# Substitutions in an antibody Fv against Endonuclease III

The target was Endonuclease III from Bacillales: MDKYRLIELLNNCTELFHKTNSLYQETVNNPKNPSPIVSVYLSEIYTLSEKAKLFLAMNEELAHYEITSLFNFWNDVYFELKEVIGQRDRNTSWLYSKFENYKRQHEIVERMLKDQIQQLN

The starting Fv, numbered sequentially along its heavy (H:) and light (L:) chains, was: VH: EVQLVQSGAEVKKPGSSVKVSCKASGGSFRRSAISWVRQAPGQGLEWMGVILPMDGTTNYAQKFQGRVTITADESTSTAYMELSSLRSEDTAVYYCARGASLYSGLLYWGQGTLVTVSS VL: NFMLTQPHSVSESPGKTVTISCTRSSGNIRLGPVQWYQQRPGSAPTTVIYEVKKRLSGVPDRFSGSIDSSSNSASLTISGLKTEDEADYYCQSNDFLTKHLVFGGGTKLTVL

Predicted structure:
Amino acid sequence: MDKYRLIELLNNCTELFHKTNSLYQETVNNPKNPSPIVSVYLSEIYTLSEKAKLFLAMNEELAHYEITSLFNFWNDVYFELKEVIGQRDRNTSWLYSKFENYKRQHEIVERMLKDQIQQLN
Amino acid sequence: EVQLVQSGAEVKKPGSSVKVSCKASGGSFRRSAISWVRQAPGQGLEWMGVILPMDGTTNYAQKFQGRVTITADESTSTAYMELSSLRSEDTAVYYCARGASLYSGLLYWGQGTLVTVSS
Amino acid sequence: NFMLTQPHSVSESPGKTVTISCTRSSGNIRLGPVQWYQQRPGSAPTTVIYEVKKRLSGVPDRFSGSIDSSSNSASLTISGLKTEDEADYYCQSNDFLTKHLVFGGGTKLTVL
Repeated sequence: MDKYRLIELLNNCTELFHKTNSLYQETVNNPKNPSPIVSVYLSEIYTLSEKAKLFLAMNEELAHYEITSLFNFWNDVYFELKEVIGQRDRNTSWLYSKFENYKRQHEIVERMLKDQIQQLN
Repeated sequence: EVQLVQSGAEVKKPGSSVKVSCKASGGSFRRSAISWVRQAPGQGLEWMGVILPMDGTTNYAQKFQGRVTITADESTSTAYMELSSLRSEDTAVYYCARGASLYSGLLYWGQGTLVTVSS
Repeated sequence: NFMLTQPHSVSESPGKTVTISCTRSSGNIRLGPVQWYQQRPGSAPTTVIYEVKKRLSGVPDRFSGSIDSSSNSASLTISGLKTEDEADYYCQSNDFLTKHLVFGGGTKLTVL
């Protein structure tokens, strides 16, 4: 198991979480009048998600079902973000629920990857 | 609480088409994924495709690409599967099944619809 | 895409434990979530395990799922076998990139 590739996977997941959380907070705080910049951030997190997914697909020895579940929960958040930002759903309760699932799964994956990296020390 | 109720059995001639319906109740139809899975007599389960009702996104198994069309009507919470150019080997029970997303597992199943293709 | 291979049949006595394997032909078994479905004769399938080891509501805790990376396989384990567990069992996973669903060939469980 390549320690450097585990660190890169952890960094990809962490960057995605940080940027998604920032957009989430901005979106739930201003659901009726989102800043125009949120569309730029929505595109940014999509790119980060694709980078993370492709990295995992090219490094299958790092694969774990908890990480796949993380990307599934992220997909749900991304879809609900589009609905709120696009003014198709002004009720943020679905977005809140999906983000809580994603956040919990991120904490699981973060702990798992940090433990694996530490064991290689 | 989550239920999927399918249309009744059909007998079809080779070369024709069949359209099976799947009415969902409970949960959010708009935010679910509806897959279609068939089972020929004495055989295993075979995935045909899926739809996300929320935006109409579909994904079809390669074997059925060009012959299958899956649609959804949010106003009636109903999904449809149409299979064209029917052959005798298309005789099967057709199931709809509901998952949370395109990548999730199938959590709830319809009762099945027998389609018999005979001359 | 890949194939999922299951034993054609397994049998065991009431009260015992049985394990049904599901081996992925190519690509890592860990790339896709694994589900298990139960189908009694004449009935629609029902979901027992999803996302490798999560039980659907109402499924007894004697049903469990696992993954073994060394054999590139998933397993369904049923402990304390009951005659009502007699059914066909199917595993299923997804292609990580295409999102296509792939079913195993099914396993007939007989409870003697």

Every structure and binding outcome described here was computed rather than measured.

## 1. L:N28Y

Swapped into the starting design, L:N28Y did not appreciably alter predicted binding. The asparagine had made backbone-mediated hydrogen bonds with E60 (target residues carry no prefix). Tyrosine instead packed against E60 and E61, perhaps an even trade. The starting design remained the template, the best design so far and the basis of the next variant.

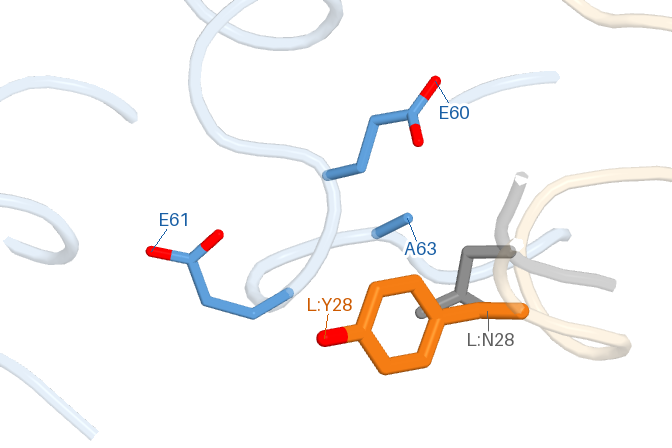
L:N28Y near E60, E61 and A63, with the old side chain gray, the new one orange and target residues blue. In every panel, a dashed line is a polar contact in that particular model; a bond that most other predictions lack is treated as absent in the text.

## 2. L:L97K

The L:L97K substitution was neutral for modelled binding. Leucine had rested against A57, whereas lysine formed a salt bridge with E60. Meanwhile, L:N28 and L:L31 gave up contacts with that same glutamate, which may have cancelled the gain. The template kept its leucine.

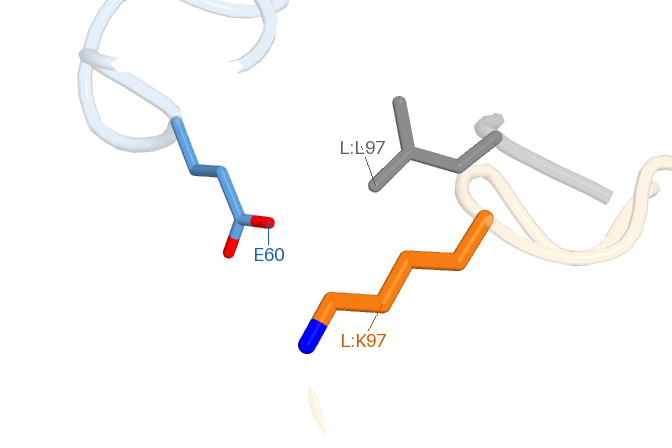
L:L97K beside target E60, with the old binder superimposed on the new pose.

## 3. H:R31K and H:Y103H

Think of H:R31K with H:Y103H as a large downgrade to predicted binding. H:R31 had formed salt bridges with E80 and D89 and packed against E80 and W94, while H:Y103 lay against N72. The variant could not be placed reliably on the target and was discarded. Because the substitutions came together, this result alone could not assign blame.

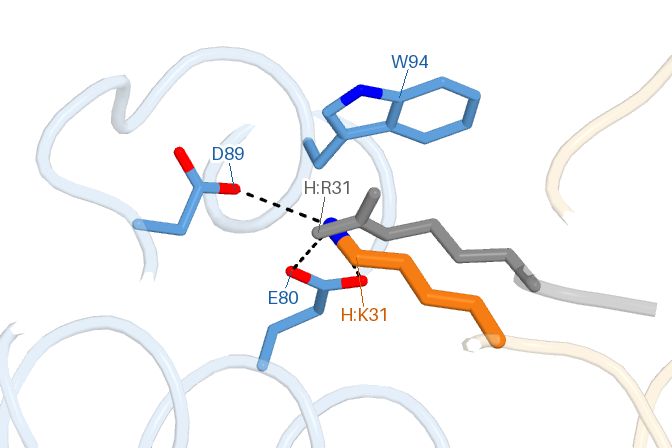
H:R31K with target E80, D89 and W94.

## 4. L:K53M

The model said L:K53M left the interface about as strong as before. Lysine had hydrogen-bonded to Y65 and packed against it, while methionine only grazed it. The hydrogen bond therefore seemed dispensable, but the variant offered no advantage and was not kept.

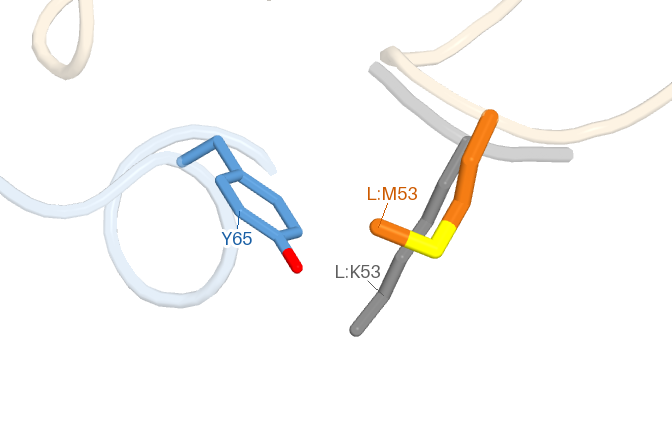
L:K53M beside target Y65.

## 5. H:Y103I and L:G27S

When H:Y103I and L:G27S went into the binder, predicted affinity held. Isoleucine packed against N72 as tyrosine had, suggesting that this contact did not need an aromatic ring. L:S27, like the glycine before it, scarcely reached E60. The template was unchanged.

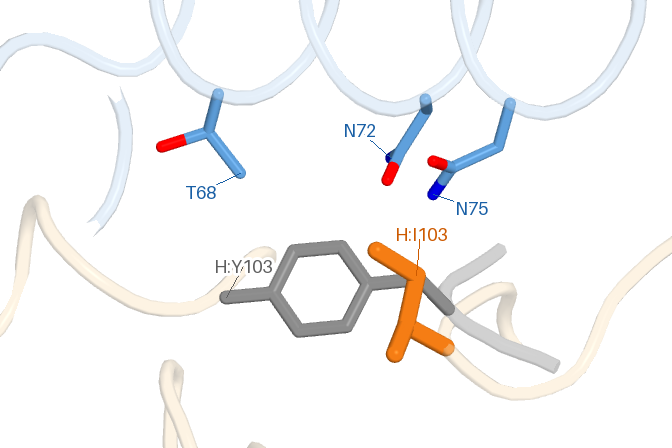
H:Y103I with target T68, N72 and N75.

## 6. L:L31K and L:F96L

Introduced into the template together, L:L31K and L:F96L made little difference to computed binding. L:K31 replaced packing against E60 with a salt bridge, while retaining the A63 contact and its backbone hydrogen bond to T68. L:F96 had lain across target K53, L56, A57 and F71, but the smaller leucine merely brushed T68. A gain may have offset a loss, or neither may have mattered much. The pair was not adopted.

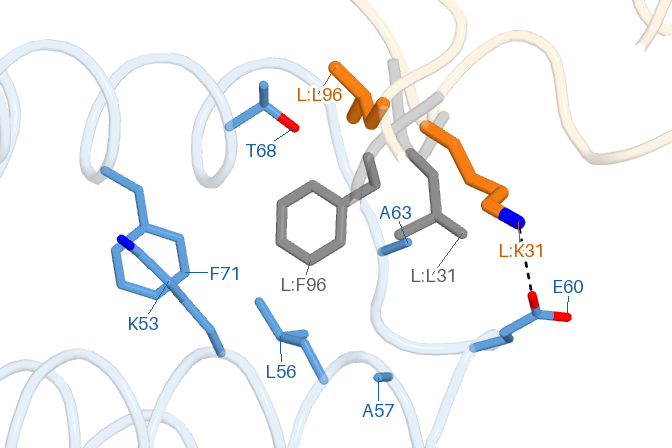
L:L31K and L:F96L among target K53, L56, A57, E60, A63, T68 and F71.

## 7. H:S101N and L:H100Q

The combination of H:S101N and L:H100Q helped predicted binding. Serine had hardly reached D76, whereas the longer asparagine packed against it and formed a hydrogen bond, a natural pairing of amide and carboxylate. H:Y103 lost its packing against N72. Neither L:H100 nor L:Q100 contacted the target consistently, so the D76 interaction was the more visible explanation, although no variant isolated it. Both substitutions entered the template.

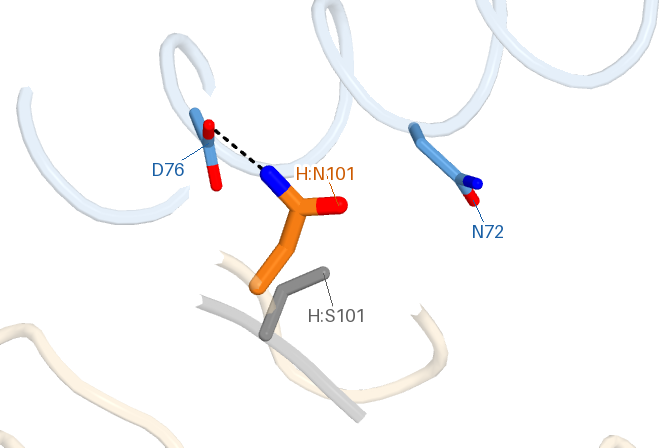
H:S101N with target N72 and D76.

## 8. H:D55F

H:D55F amounted to a severe downgrade in modelled binding. In the template, aspartate packed against F79 and formed a salt bridge with K82. Phenylalanine might have seemed a good partner for F79, but the prediction yielded no dependable binding arrangement. The site may not have accommodated a bulky, nonpolar ring, and the substitution was dropped.

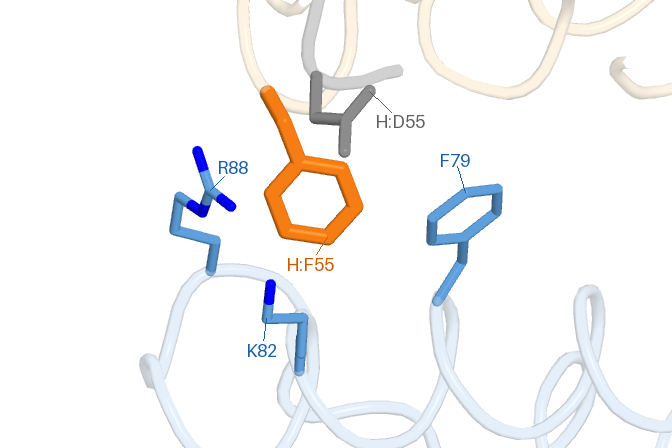
H:D55F with target F79, K82 and R88.

## 9. H:N101R and L:N28Y

According to the model, H:N101R with L:N28Y weakened the interface. Arginine exchanged asparagine's hydrogen bond and packing at D76 for a salt bridge, and L:Y28 again traded hydrogen bonds for packing against E60 and E61. Elsewhere, H:R31 stopped packing against E80, and H:L52 against F79. Since L:N28Y alone had been neutral on the earlier template, the long arginine was the likelier cause, perhaps by disturbing its neighbours. Neither substitution was kept.

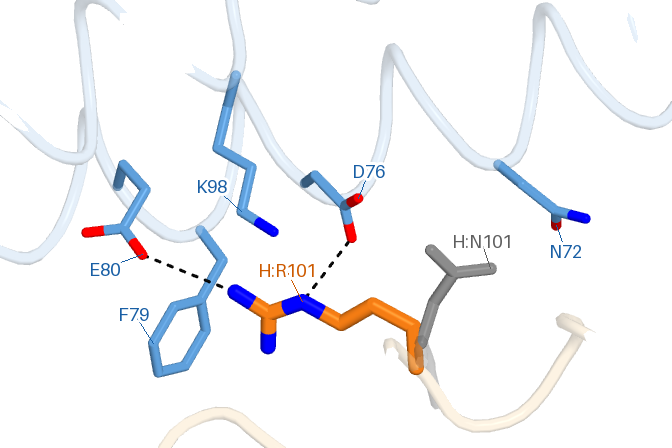
H:N101R among target N72, D76, F79, E80 and K98.

## 10. L:R30N

With L:R30N in the binder, predicted affinity rose. Arginine had hydrogen-bonded to the backbone of E61 and A63, and its own backbone to that of Y65. Asparagine gave these up, kept the packing against A63 and H64, and bonded through its backbone to T68. A shorter side chain may have let this CDR-L1 loop settle more comfortably. The variant became the template.

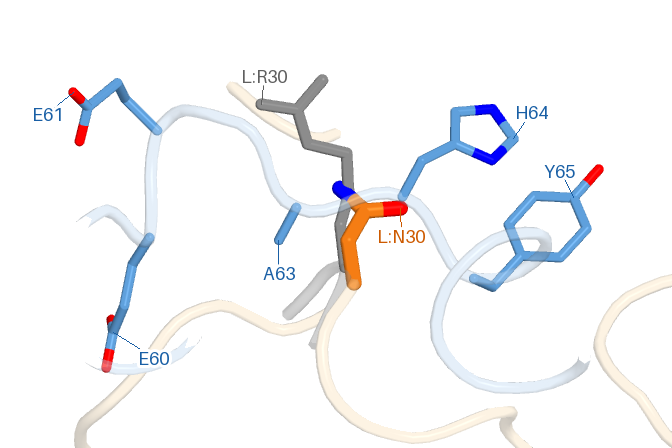
L:R30N near target E60, E61, A63, H64 and Y65.

## 11. H:D55Q

Swapped into the template, H:D55Q boosted computed binding and was carried forward. Glutamine stayed against F79 but lost the salt bridge to K82, and some packing elsewhere disappeared, including that of H:N101 against D76. The contacts did not explain the gain. Together with H:D55F, the result suggested that this position suited a polar side chain but needed no charge.

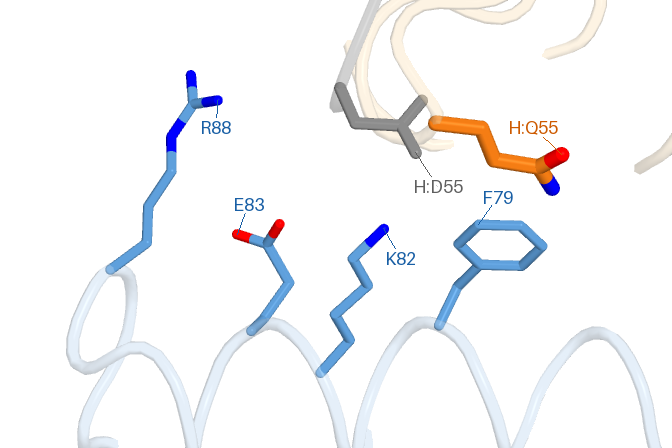
H:D55Q with target F79, K82, E83 and R88.

## 12. H:R31L

The H:R31L substitution badly hurt predicted binding, leaving no trustworthy placement on the target. Leucine offered a hydrophobic surface, in principle suitable for W94, but could not reproduce arginine's salt bridges to E80 and D89. This acidic patch probably needed a positive partner. The template kept arginine.

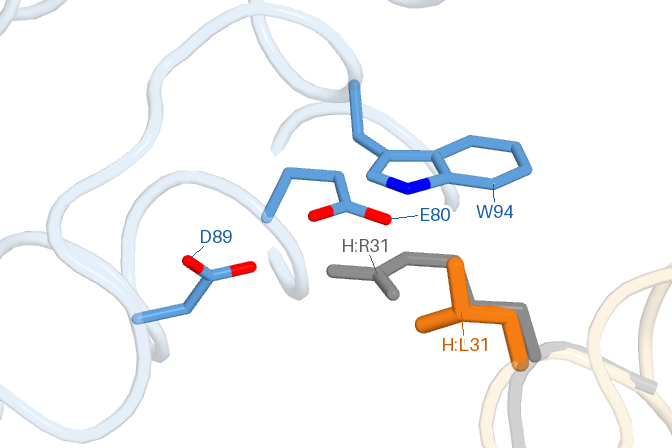
H:R31L with target E80, D89 and W94, the variant superimposed on the earlier design's pose.

## 13. L:L97I

Think of L:L97I as a neutral substitution for modelled binding. Both isomers packed against A57, so moving the side chain's branch point apparently mattered little. H:N101 regained its packing against D76 without evident benefit, and the template stayed as it was.

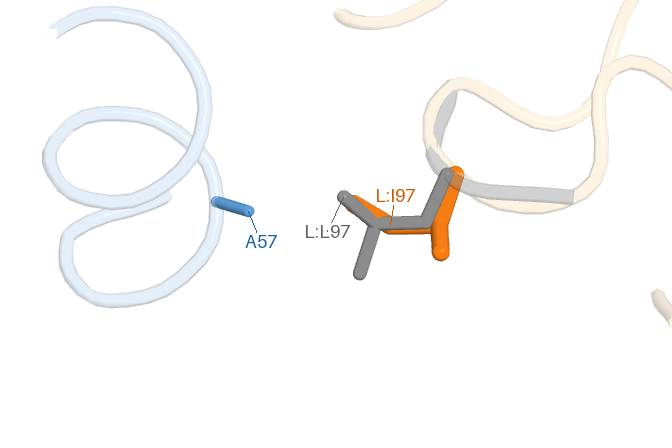
L:L97I beside target A57.

## 14. H:R31K

The model indicated that H:R31K on its own weakened the interface. Lysine preserved the salt bridges to E80 and D89 and the contact with W94, but no longer packed against E80. The backbone hydrogen bond from L:L31 to T68 also disappeared. Charge alone thus seemed insufficient, with arginine's broad, flat guanidinium group probably fitting better than lysine's compact amine. The variant was set aside.

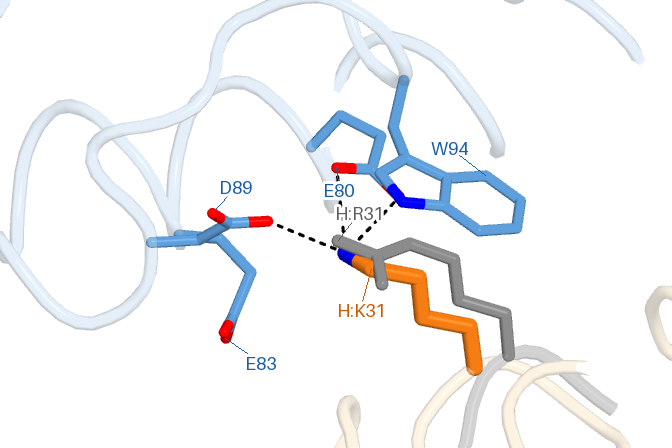
H:R31K with target E80, E83, D89 and W94.

## 15. H:R31D and L:N30I

When H:R31D and L:N30I were put into the binder, predicted affinity fell sharply, and no reliable complex emerged. Aspartate brought a negative charge to the position that had faced E80 and D89, making repulsion a plausible cause. Isoleucine replaced an asparagine that had contacted A63, H64 and T68, and its share of the loss could not be separated. Both were rejected.

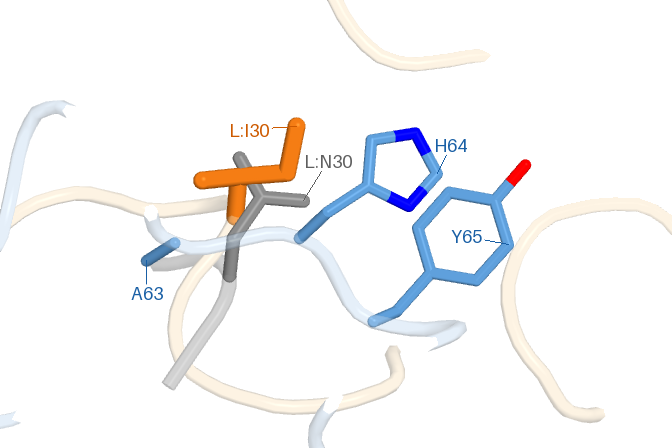
L:N30I with target A63, H64 and Y65.

## 16. L:P33K

Placed in the template, L:P33K impaired computed binding. Proline had only skimmed T68 and N72, whereas lysine packed against T68 and S69 and hydrogen-bonded to S69 and the Y65 backbone. However, the hydrogen bonds from H:N101 to D76 and from L:L31 to T68 vanished, along with H:R31's packing against E80. These losses apparently outweighed the local gains, and proline's rigidity may also have supported the loop. Proline stayed.

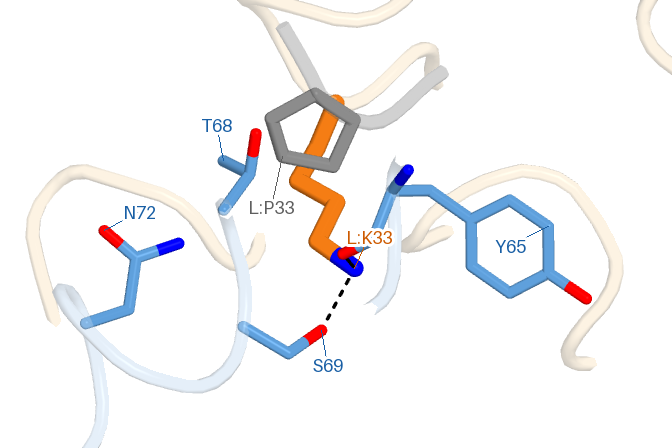
L:P33K with target Y65, T68, S69 and N72.

## 17. L:L31T

The L:L31T substitution hurt predicted binding and was not kept. Leucine had nestled against L56, E60 and A63, with its backbone bonded to T68, and threonine retained only the A63 contact. Hydrogen bonds between L:N28 and E60 and between H:N101 and D76 were also lost, despite some gains elsewhere. Since lysine had been tolerated here in variant 6, the short, beta-branched shape of threonine may have been the problem.

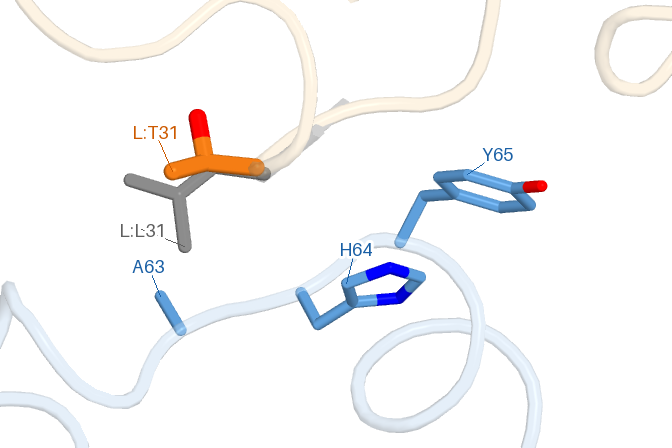
L:L31T near target A63, H64 and Y65, with the old binder superimposed on the new pose.

## The final design and what the predictions favored

The best design was variant 11, which carried H:D55Q, H:S101N, L:R30N and L:H100Q and was predicted to bind far better than the starting Fv.

Its sequence was: VH: EVQLVQSGAEVKKPGSSVKVSCKASGGSFRRSAISWVRQAPGQGLEWMGVILPMQGTTNYAQKFQGRVTITADESTSTAYMELSSLRSEDTAVYYCARGANLYSGLLYWGQGTLVTVSS VL: NFMLTQPHSVSESPGKTVTISCTRSSGNINLGPVQWYQQRPGSAPTTVIYEVKKRLSGVPDRFSGSIDSSSNSASLTISGLKTEDEADYYCQSNDFLTKQLVFGGGTKLTVL

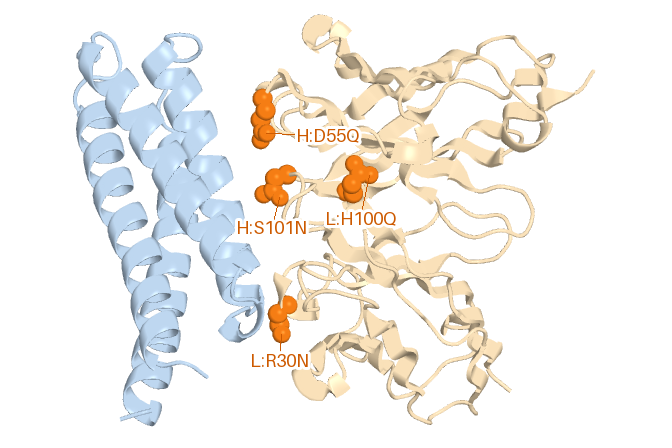
The whole final complex, with the target pale blue, the binder pale orange and side chains that differ from the start as orange spheres.

On the heavy chain, the predictions most clearly favored arginine at H:31, where it paired with E80 and D89 and lay against W94. Even lysine fell short. They also favored a neutral, polar glutamine at H:55 against F79, and an asparagine at H:101 bonded to D76, though the latter's benefit was seen only together with L:H100Q.

On the light chain, they favored a CDR-L1 loop fitted against the target from L56 to T68, with a compact asparagine at L:30, a side chain with leucine's reach at L:31, and proline rather than lysine at L:33. Positions L:28, L:53 and L:97 tolerated the single substitutions tried without gaining from them.

The predictions argued against removing or reversing the charge at H:31, placing a bulky aromatic ring at H:55, or shortening L:31. New salt bridges did not reliably help, and added local contacts did not pay when the hydrogen bonds to D76 and T68 were lost in exchange.